Scientist: The target is a DUF2314 domain-containing protein from Nocardioides.

Target sequence: MHPSGHNWEGENLKSVVCDHRQVPSNEHGSRDVDFVLGDGEALNREHPRTFEIPSREERERLKPGDLVKLLFEILRPEPEGPFAERMWVEVTEIVGDGYVGSLDNDPQVIRSVRPGGRIEFLPHHVIAIWDDGV

Starting minibinder: QNLYLILPDGSEVEISIPENGKIYISFPNGSELVLNNTEEVLKKLAKGRYFKEVYEEGVKRAEAEGTPEAKERIKNAKESMEELKKQVERLRQ

Co-folded model of the target and the binder:
């Protein structure tokens, strides 16, 4: 069961922060990369009341098996189409100050990664952590 | 405002239209599309555009089952799609 709340209440300003570690590896596909991971910390700073994210401590202590939500910003969105896709990623490995994960969703629009695909990310990319509080 | 499309397998597509200028379309597999809440997007939504493939695949799978129960679920899903389109059209008023 996935949490139902949305942390996105303000206007989405374009992301200007790019980290080359945000670029997915080509391990899974023959397709050009069609997304960049959104910076959740930057969005939280810009919209502190309406875009909430897990604490830095929580985002920095993830372990293999944890499920996190990332914002996949579409690089060339169609006019009147979605500009982002929010998807779950299972942490599989801790690498330095960051993580490697496995994409847990089948994307609706993004085509450069598939379920099980390798996603490299940093704590600042994490916009939610799965809590099965049942 | 939350709207729902019931698929033939009983799962849901949820369309959330909060007062923040965005539209969120949440699919049963957990992925979620983020769109701007513009008249052009609402027109496409009223035509079922952003979830057409998921809906059509659901109908196709239920047709392949071929049971009376599956046919009833297809009928219910079609009614849900038509109700969703009507609800979106009312939002455009």
């Amino acid at each position: 069961m996935h949490p139902s709340g949305h942390n996105w209440e303000g206007e989405n300003l374009k992301s200007v922060v790019c980290d080359h570690r945000q670029v997915p590896s080509n391990e899974h596909g023959s397709r050009d990369v069609d997304f960049v991971l959104g910076d959740g910390e930057a969005l939280n700073r810009e919209h502190p009341r309406t875009f909430e994210i897990p604490s830095r401590e929580e985002r920095e202590r993830l372990k293999p098996g944890d499920l996190v939500k990332l914002l996949f910003e579409i690089l060339r969105p169609e006019p009147e189409g979605p500009f982002a896709e929010r998807m779950w990623v299972e942490v599989t490995e801790i690498v330095g100050d960051g993580y490697v994960g496995s994409l847990d969703n089948d994307p609706q629009v993004i085509r450069s990664v598939r379920p099980g695909g390798r996603i490299e990310f940093l704590p600042h990319h994490v916009i939610a952590i799965w809590d099965d509080g049942v | 405002q939350n709207l729902y499309l019931i698929l033939p397998d009983g799962s849901e597509v949820e369309i959330s239209i909060p007062e923040n200028g965005k539209i969120y379309i949440s699919f049963p597999n957990g992925s979620e599309l983020v769109l701007n809440n513009t008249e052009e997007v609402l027109k496409k939504l009223a035509k079922g555009r952003y979830f057409k493939e998921v809906y059509e695949e659901g109908v196709k799978r239920a047709e392949a089952e071929g049971t009376p129960e599956a046919k009833e679920r297809i009928k219910n899903a079609k009614e849900s799609m038509e109700e969703l389109k009507k609800q979106v059209e009312r939002l455009r008023q």

Colleague: The structures and binding effects here are model predictions, so experiments might show something different.

Scientist: What does K22L+G30Y+E32L do to the binder? K22 rests on target F83, G30 grazes target R86, W88 and N105, and E32 has a salt bridge and backbone pairing with target R86.

Colleague: It is predicted to impair binding. Binder L22 adds contact with target E11, and the pose shifts. Binder L32 keeps the backbone pairing but loses the salt bridge, a plausible cost.

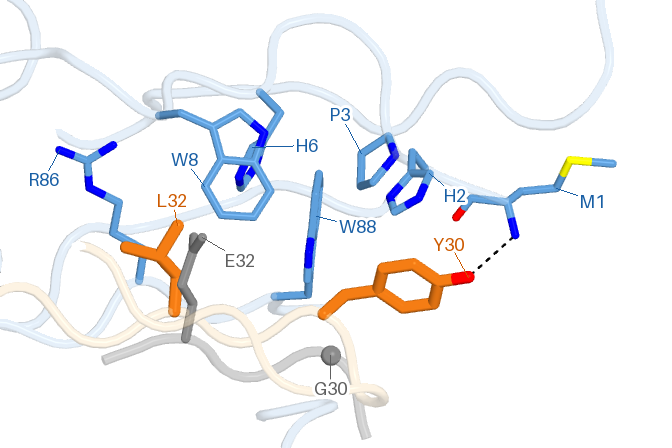
E32L and G30Y near target R86 and W88, with old side chains gray, new ones orange and target residues blue. In every panel, a dashed line is a polar contact in that particular model; a bond that most other predictions lack is treated as absent in the text.

Scientist: And N29S+E32Y+L35E? Binder N29 hydrogen-bonds to target N105 and D106, E32 pairs with target R86, and L35 lies against target G81 and P82.

Colleague: Affinity is expected to fall sharply. No reliable pose emerges, but losing a salt bridge and charging a nonpolar contact could both hurt.

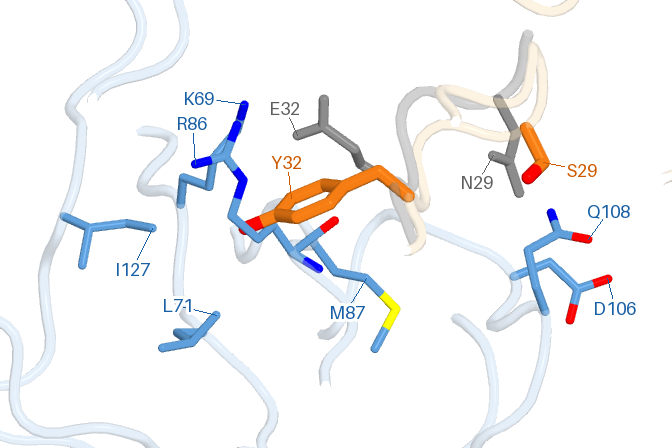
E32Y and N29S overlaid on the earlier pose, near target R86 and D106.

Scientist: What about G30S+E32R+Y50W? Binder G30 and E32 sit by target R86, while Y50 touches target P82 and hydrogen-bonds to the E80 backbone.

Colleague: This is predicted to impair binding severely. Placement is uncertain, though an arginine facing target R86 would probably be repelled.

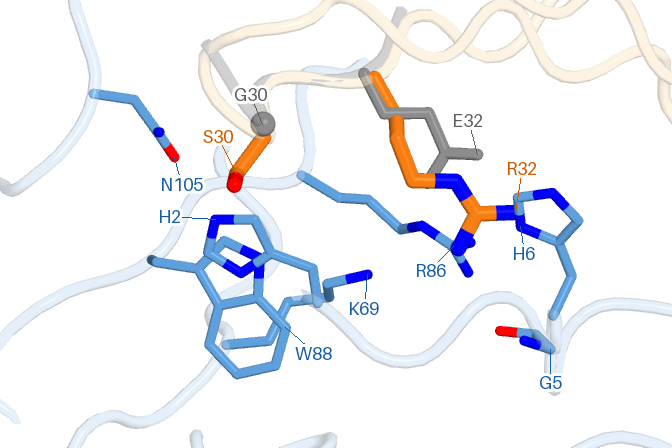
E32R and G30S overlaid on the earlier pose, near target K69 and R86.

Scientist: Take F27A+E32D+L33N. Binder F27 touches target Q108, E32 meets target R86, and L33 nestles among target P82, E85, Q108 and V109.

Colleague: It is expected to reduce affinity greatly. Binder D32 forms salt bridges with target K69 and R86, and N33 hydrogen-bonds to target Q108, which binder A27 hardly reaches. Lost nonpolar packing may outweigh those bonds.

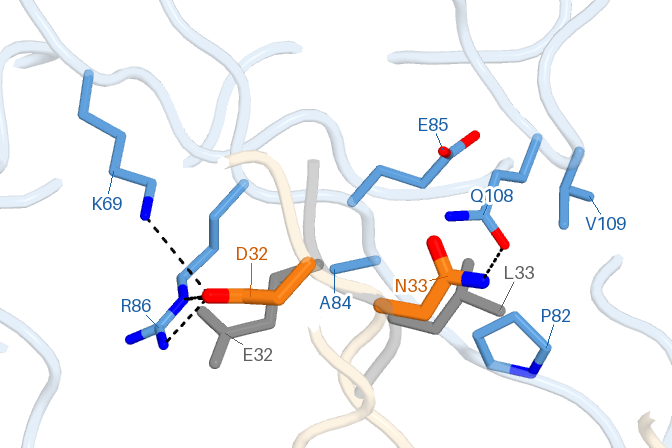
L33N and E32D with target P82, R86 and Q108.

Scientist: And E32I+L33V+Y50D, where the old residues touch target R86, the patch around E85, and E80 and P82, respectively?

Colleague: Predicted binding is badly impaired, with no dependable pose. Possible causes include the missing salt bridge and a new acid near target E80.

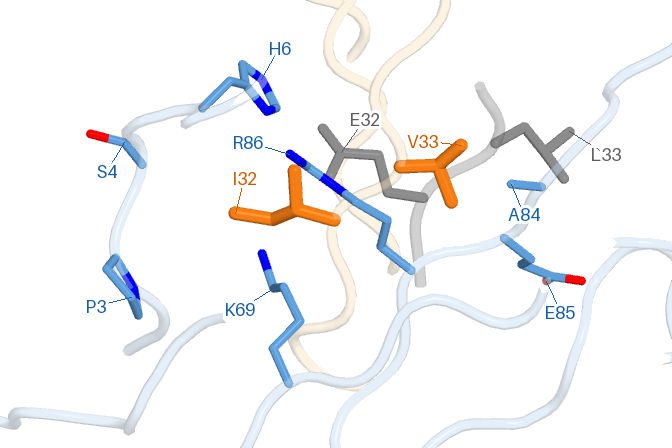
L33V and E32I overlaid on the earlier pose, near target E85 and R86.

Scientist: How does F27Y+N29M+L35M fare? The originals contact target Q108, N105 and D106, and G81 and P82, in that order.

Colleague: Expected affinity is about unchanged, so the start remains the running best. Binder Y27 and M35 preserve their packing. M29 loses its hydrogen bonds, perhaps offset by new ones from binder S31 to target E85 and D106.

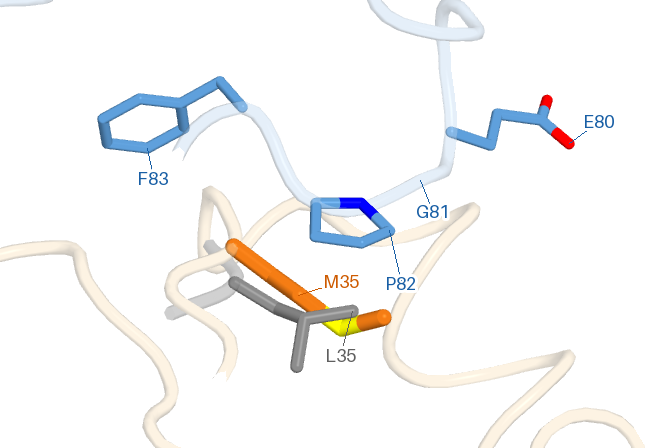
L35M beside target G81 and P82.

Scientist: What about N29D+F51V+V54A? Binder N29 bonds to target N105 and D106, F51 has no lasting target contact, and V54 brushes target Q108.

Colleague: This variant is predicted to improve binding and becomes the running best. Binder D29 keeps the backbone bond to target N105 but loses the one to D106, while binder G30 gains a backbone bond to target W88. These contacts don't clearly explain the gain, and no replacement can be credited alone.

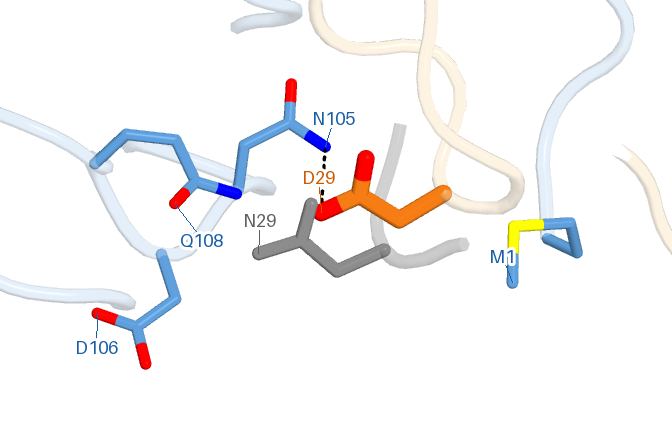
N29D beside target N105 and D106.

Scientist: With those carried forward, what does D29Y+E32F+L33Y do? Binder D29 bonds to target N105, E32 now bridges target K69 and R86, and L33 touches target P82, E85 and Q108.

Colleague: A large reduction in affinity is expected, and the pose is unresolved. The salt bridges cannot form, and the rings may crowd the interface.

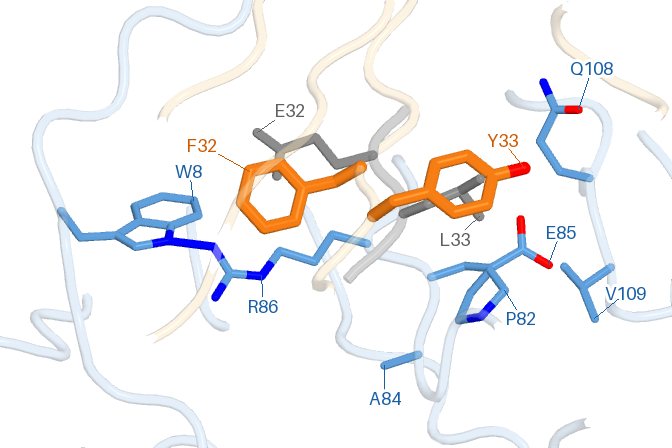
E32F and L33Y overlaid on the earlier pose, near target P82 and R86.

Scientist: And D29N+L35V+E40D? Binder D29 bonds to target N105, L35 covers target G81 and P82, and E40 lies against the like-charged target E80.

Colleague: It is predicted to impair binding greatly. The N105 bond and acid clash persist, but binder V35 misses target G81 and binder G30 loses its bond to target W88. Valine may be too short.

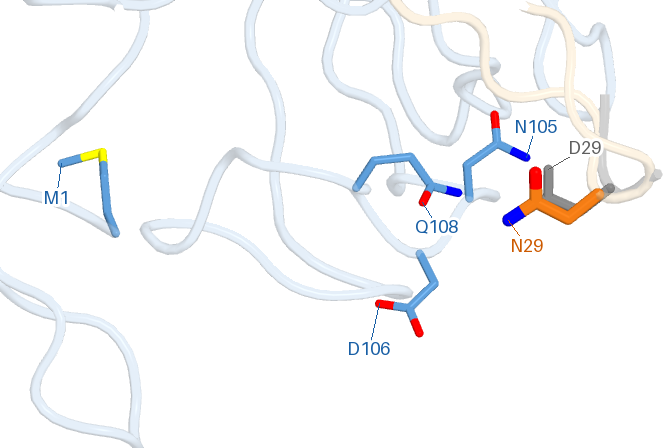
D29N near target N105 and D106.

Scientist: Consider D29E+L35K+V41A. Binder D29 and L35 have those same partners, and V41 leans on target E80.

Colleague: Expected affinity drops steeply. Binder E29 retains the bond to target N105, but K35 loses target G81 and A41 scarcely reaches target E80, suggesting that thinner packing is costly.

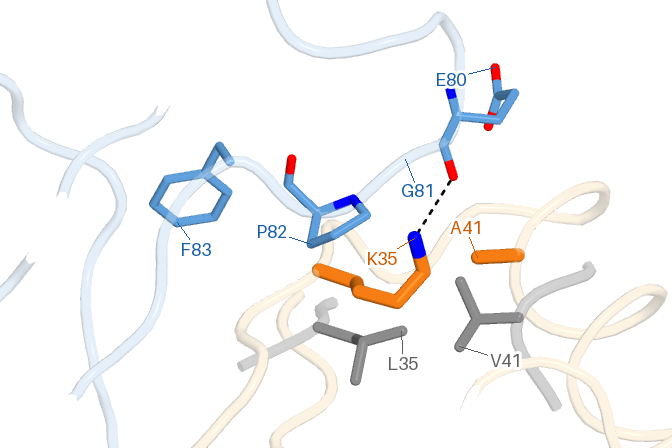
L35K and V41A with target E80, G81 and P82.

Scientist: What of E32F+L33V+L35N, on the binder strand touching target K69, R86, E85, P82 and G81?

Colleague: That is predicted to impair binding heavily. No trustworthy pose results, though removing the acid and both leucines probably sacrifices charge pairing and packing together.

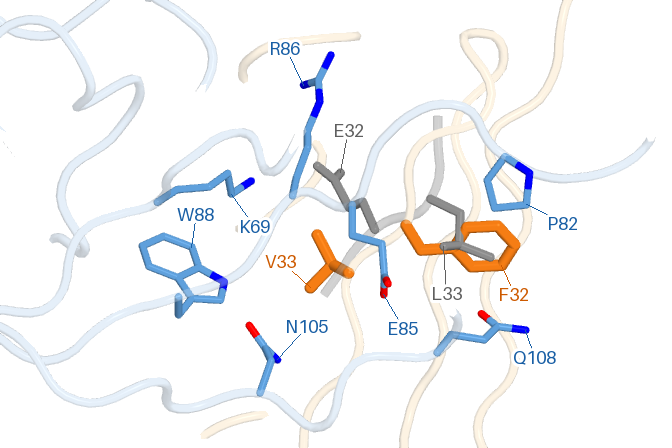
E32F and L33V with target K69, P82 and R86.

Scientist: And D29R+V34I+L35Q? Binder D29 meets target N105, V34 pairs backbones with target F83 and A84, and L35 covers target G81 and P82.

Colleague: It is expected to reduce affinity. Binder I34 keeps valine's contacts, so likelier causes are R29 losing the bond to target N105 and Q35 losing target G81.

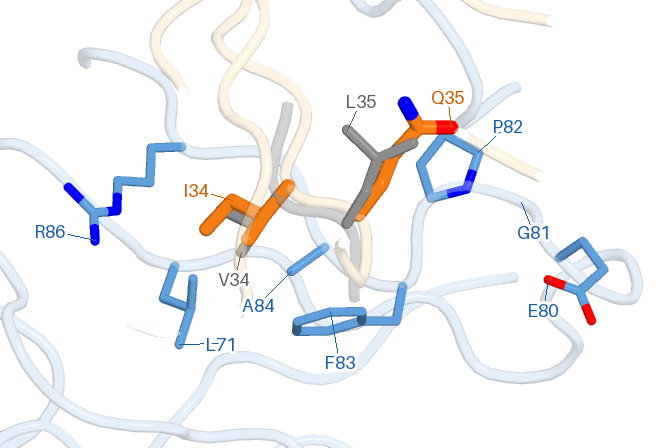
V34I and L35Q with target P82, F83 and A84.

Scientist: How about P28K+E40Q+V41L? Binder P28 has no persistent target contact, while E40 and V41 touch target E80.

Colleague: The prediction is impaired binding. Binder K28 finds no partner, and Q40 removes the charge clash, but L41 only skims target E80 and G81. Looser packing or a floppier loop without proline may be responsible.

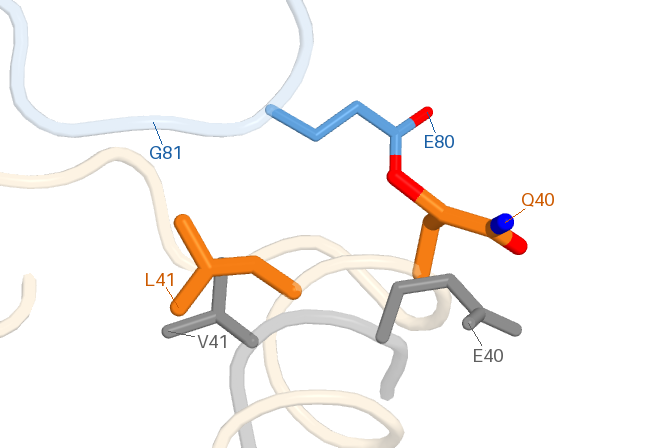
E40Q and V41L beside target E80 and G81.

Scientist: And P28F+D29Q+Y50E? Binder P28 lacks a steady partner, D29 bonds to target N105, and Y50 rests on target P82.

Colleague: This is expected to reduce affinity markedly, leaving no credible pose. Trading a ring for an acid near target E80 may contribute.

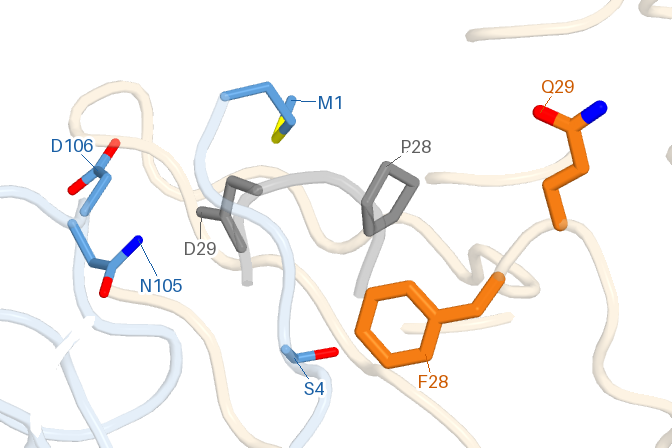
D29Q and P28F overlaid on the earlier pose, near target N105 and D106.

Scientist: What does Y24Q+L33G+L35F do? Binder Y24 touches target R86, L33 meets target P82, E85 and Q108, and L35 covers target G81 and P82.

Colleague: It is predicted to impair binding severely. Binder Q24 hydrogen-bonds to target H6 and R86, and F35 keeps leucine's partners. Binder G33 makes almost no contact, probably leaving a gap and loosening the strand.

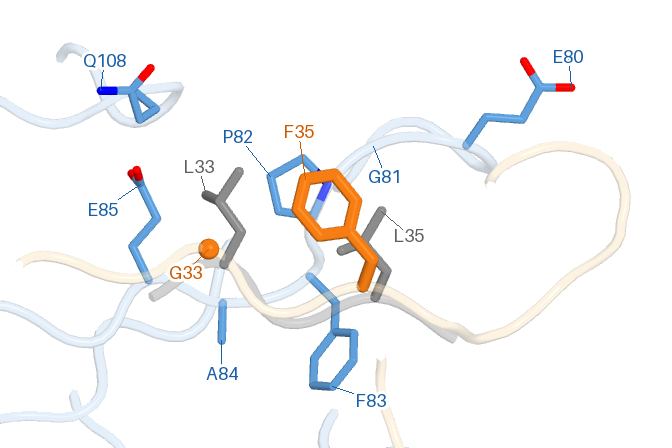
L35F and L33G with target G81, P82 and E85.

Scientist: And Y24F+L35F+Y50F? Binder Y24 touches target R86, L35 covers target G81 and P82, and Y50 also meets P82.

Colleague: This is expected to enhance affinity, making it the running best. In a shifted pose, binder F24 contacts target H6, W8 and R86, F35 retains leucine's partners, and F50 moves onto target G81. Binder K22 and V34 also reach target W8. Broader nonpolar packing may explain the gain, though no replacement is isolated.

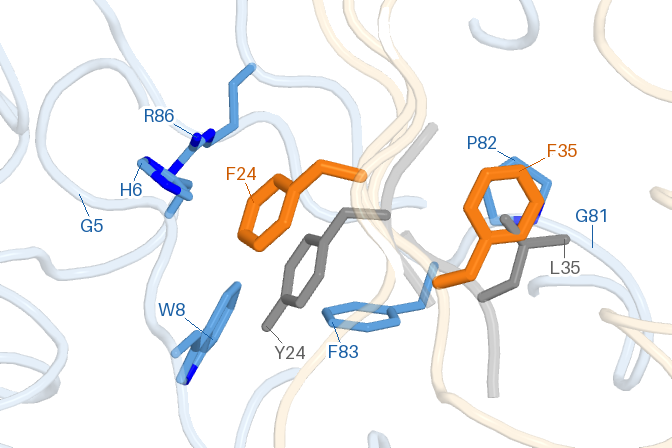
Y24F and L35F with target H6, W8, P82 and R86.

Scientist: Which design is best overall?

Colleague: The one carrying Y24F+N29D+L35F+Y50F+F51V+V54A, which is predicted to improve binding greatly over the start.

Its sequence: QNLYLILPDGSEVEISIPENGKIFISFPDGSELVFNNTEEVLKKLAKGRFVKEAYEEGVKRAEAEGTPEAKERIKNAKESMEELKKQVERLRQ

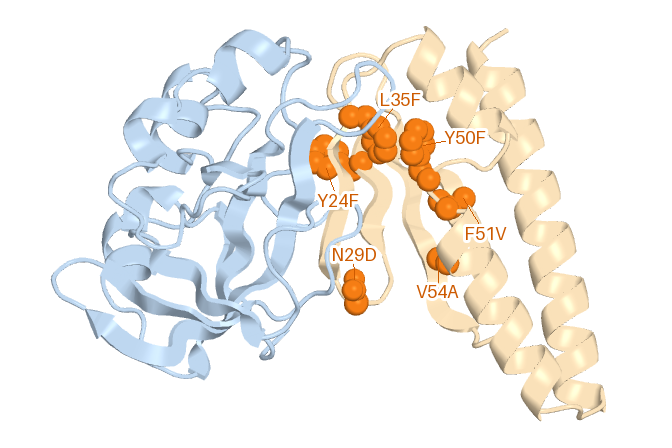
The final complex, with the target pale blue, the binder pale orange and side chains that differ from the start as orange spheres.

Scientist: So what does this target want?

Colleague: The predictions favor a binder strand whose positions 32 and 34 pair backbones with target R86, F83 and A84. They favor an acid at 32 for target K69 and R86, leucine at 33, valine at 34, and a sizeable nonpolar residue at 35 spanning target G81 and P82. Around that strand, the best model has rings at binder 24, 27 and 50 against target W8, Q108 and G81, respectively. Binder D29 and G30 bond to target N105 and W88, and binder V41 and K44 meet target E80.

Variants that remove the acid at 32, replace L33, put short or polar residues at 35, or place an acid at 50 are all disfavored. Since the replacements come in groups, each of these preferences is an inference.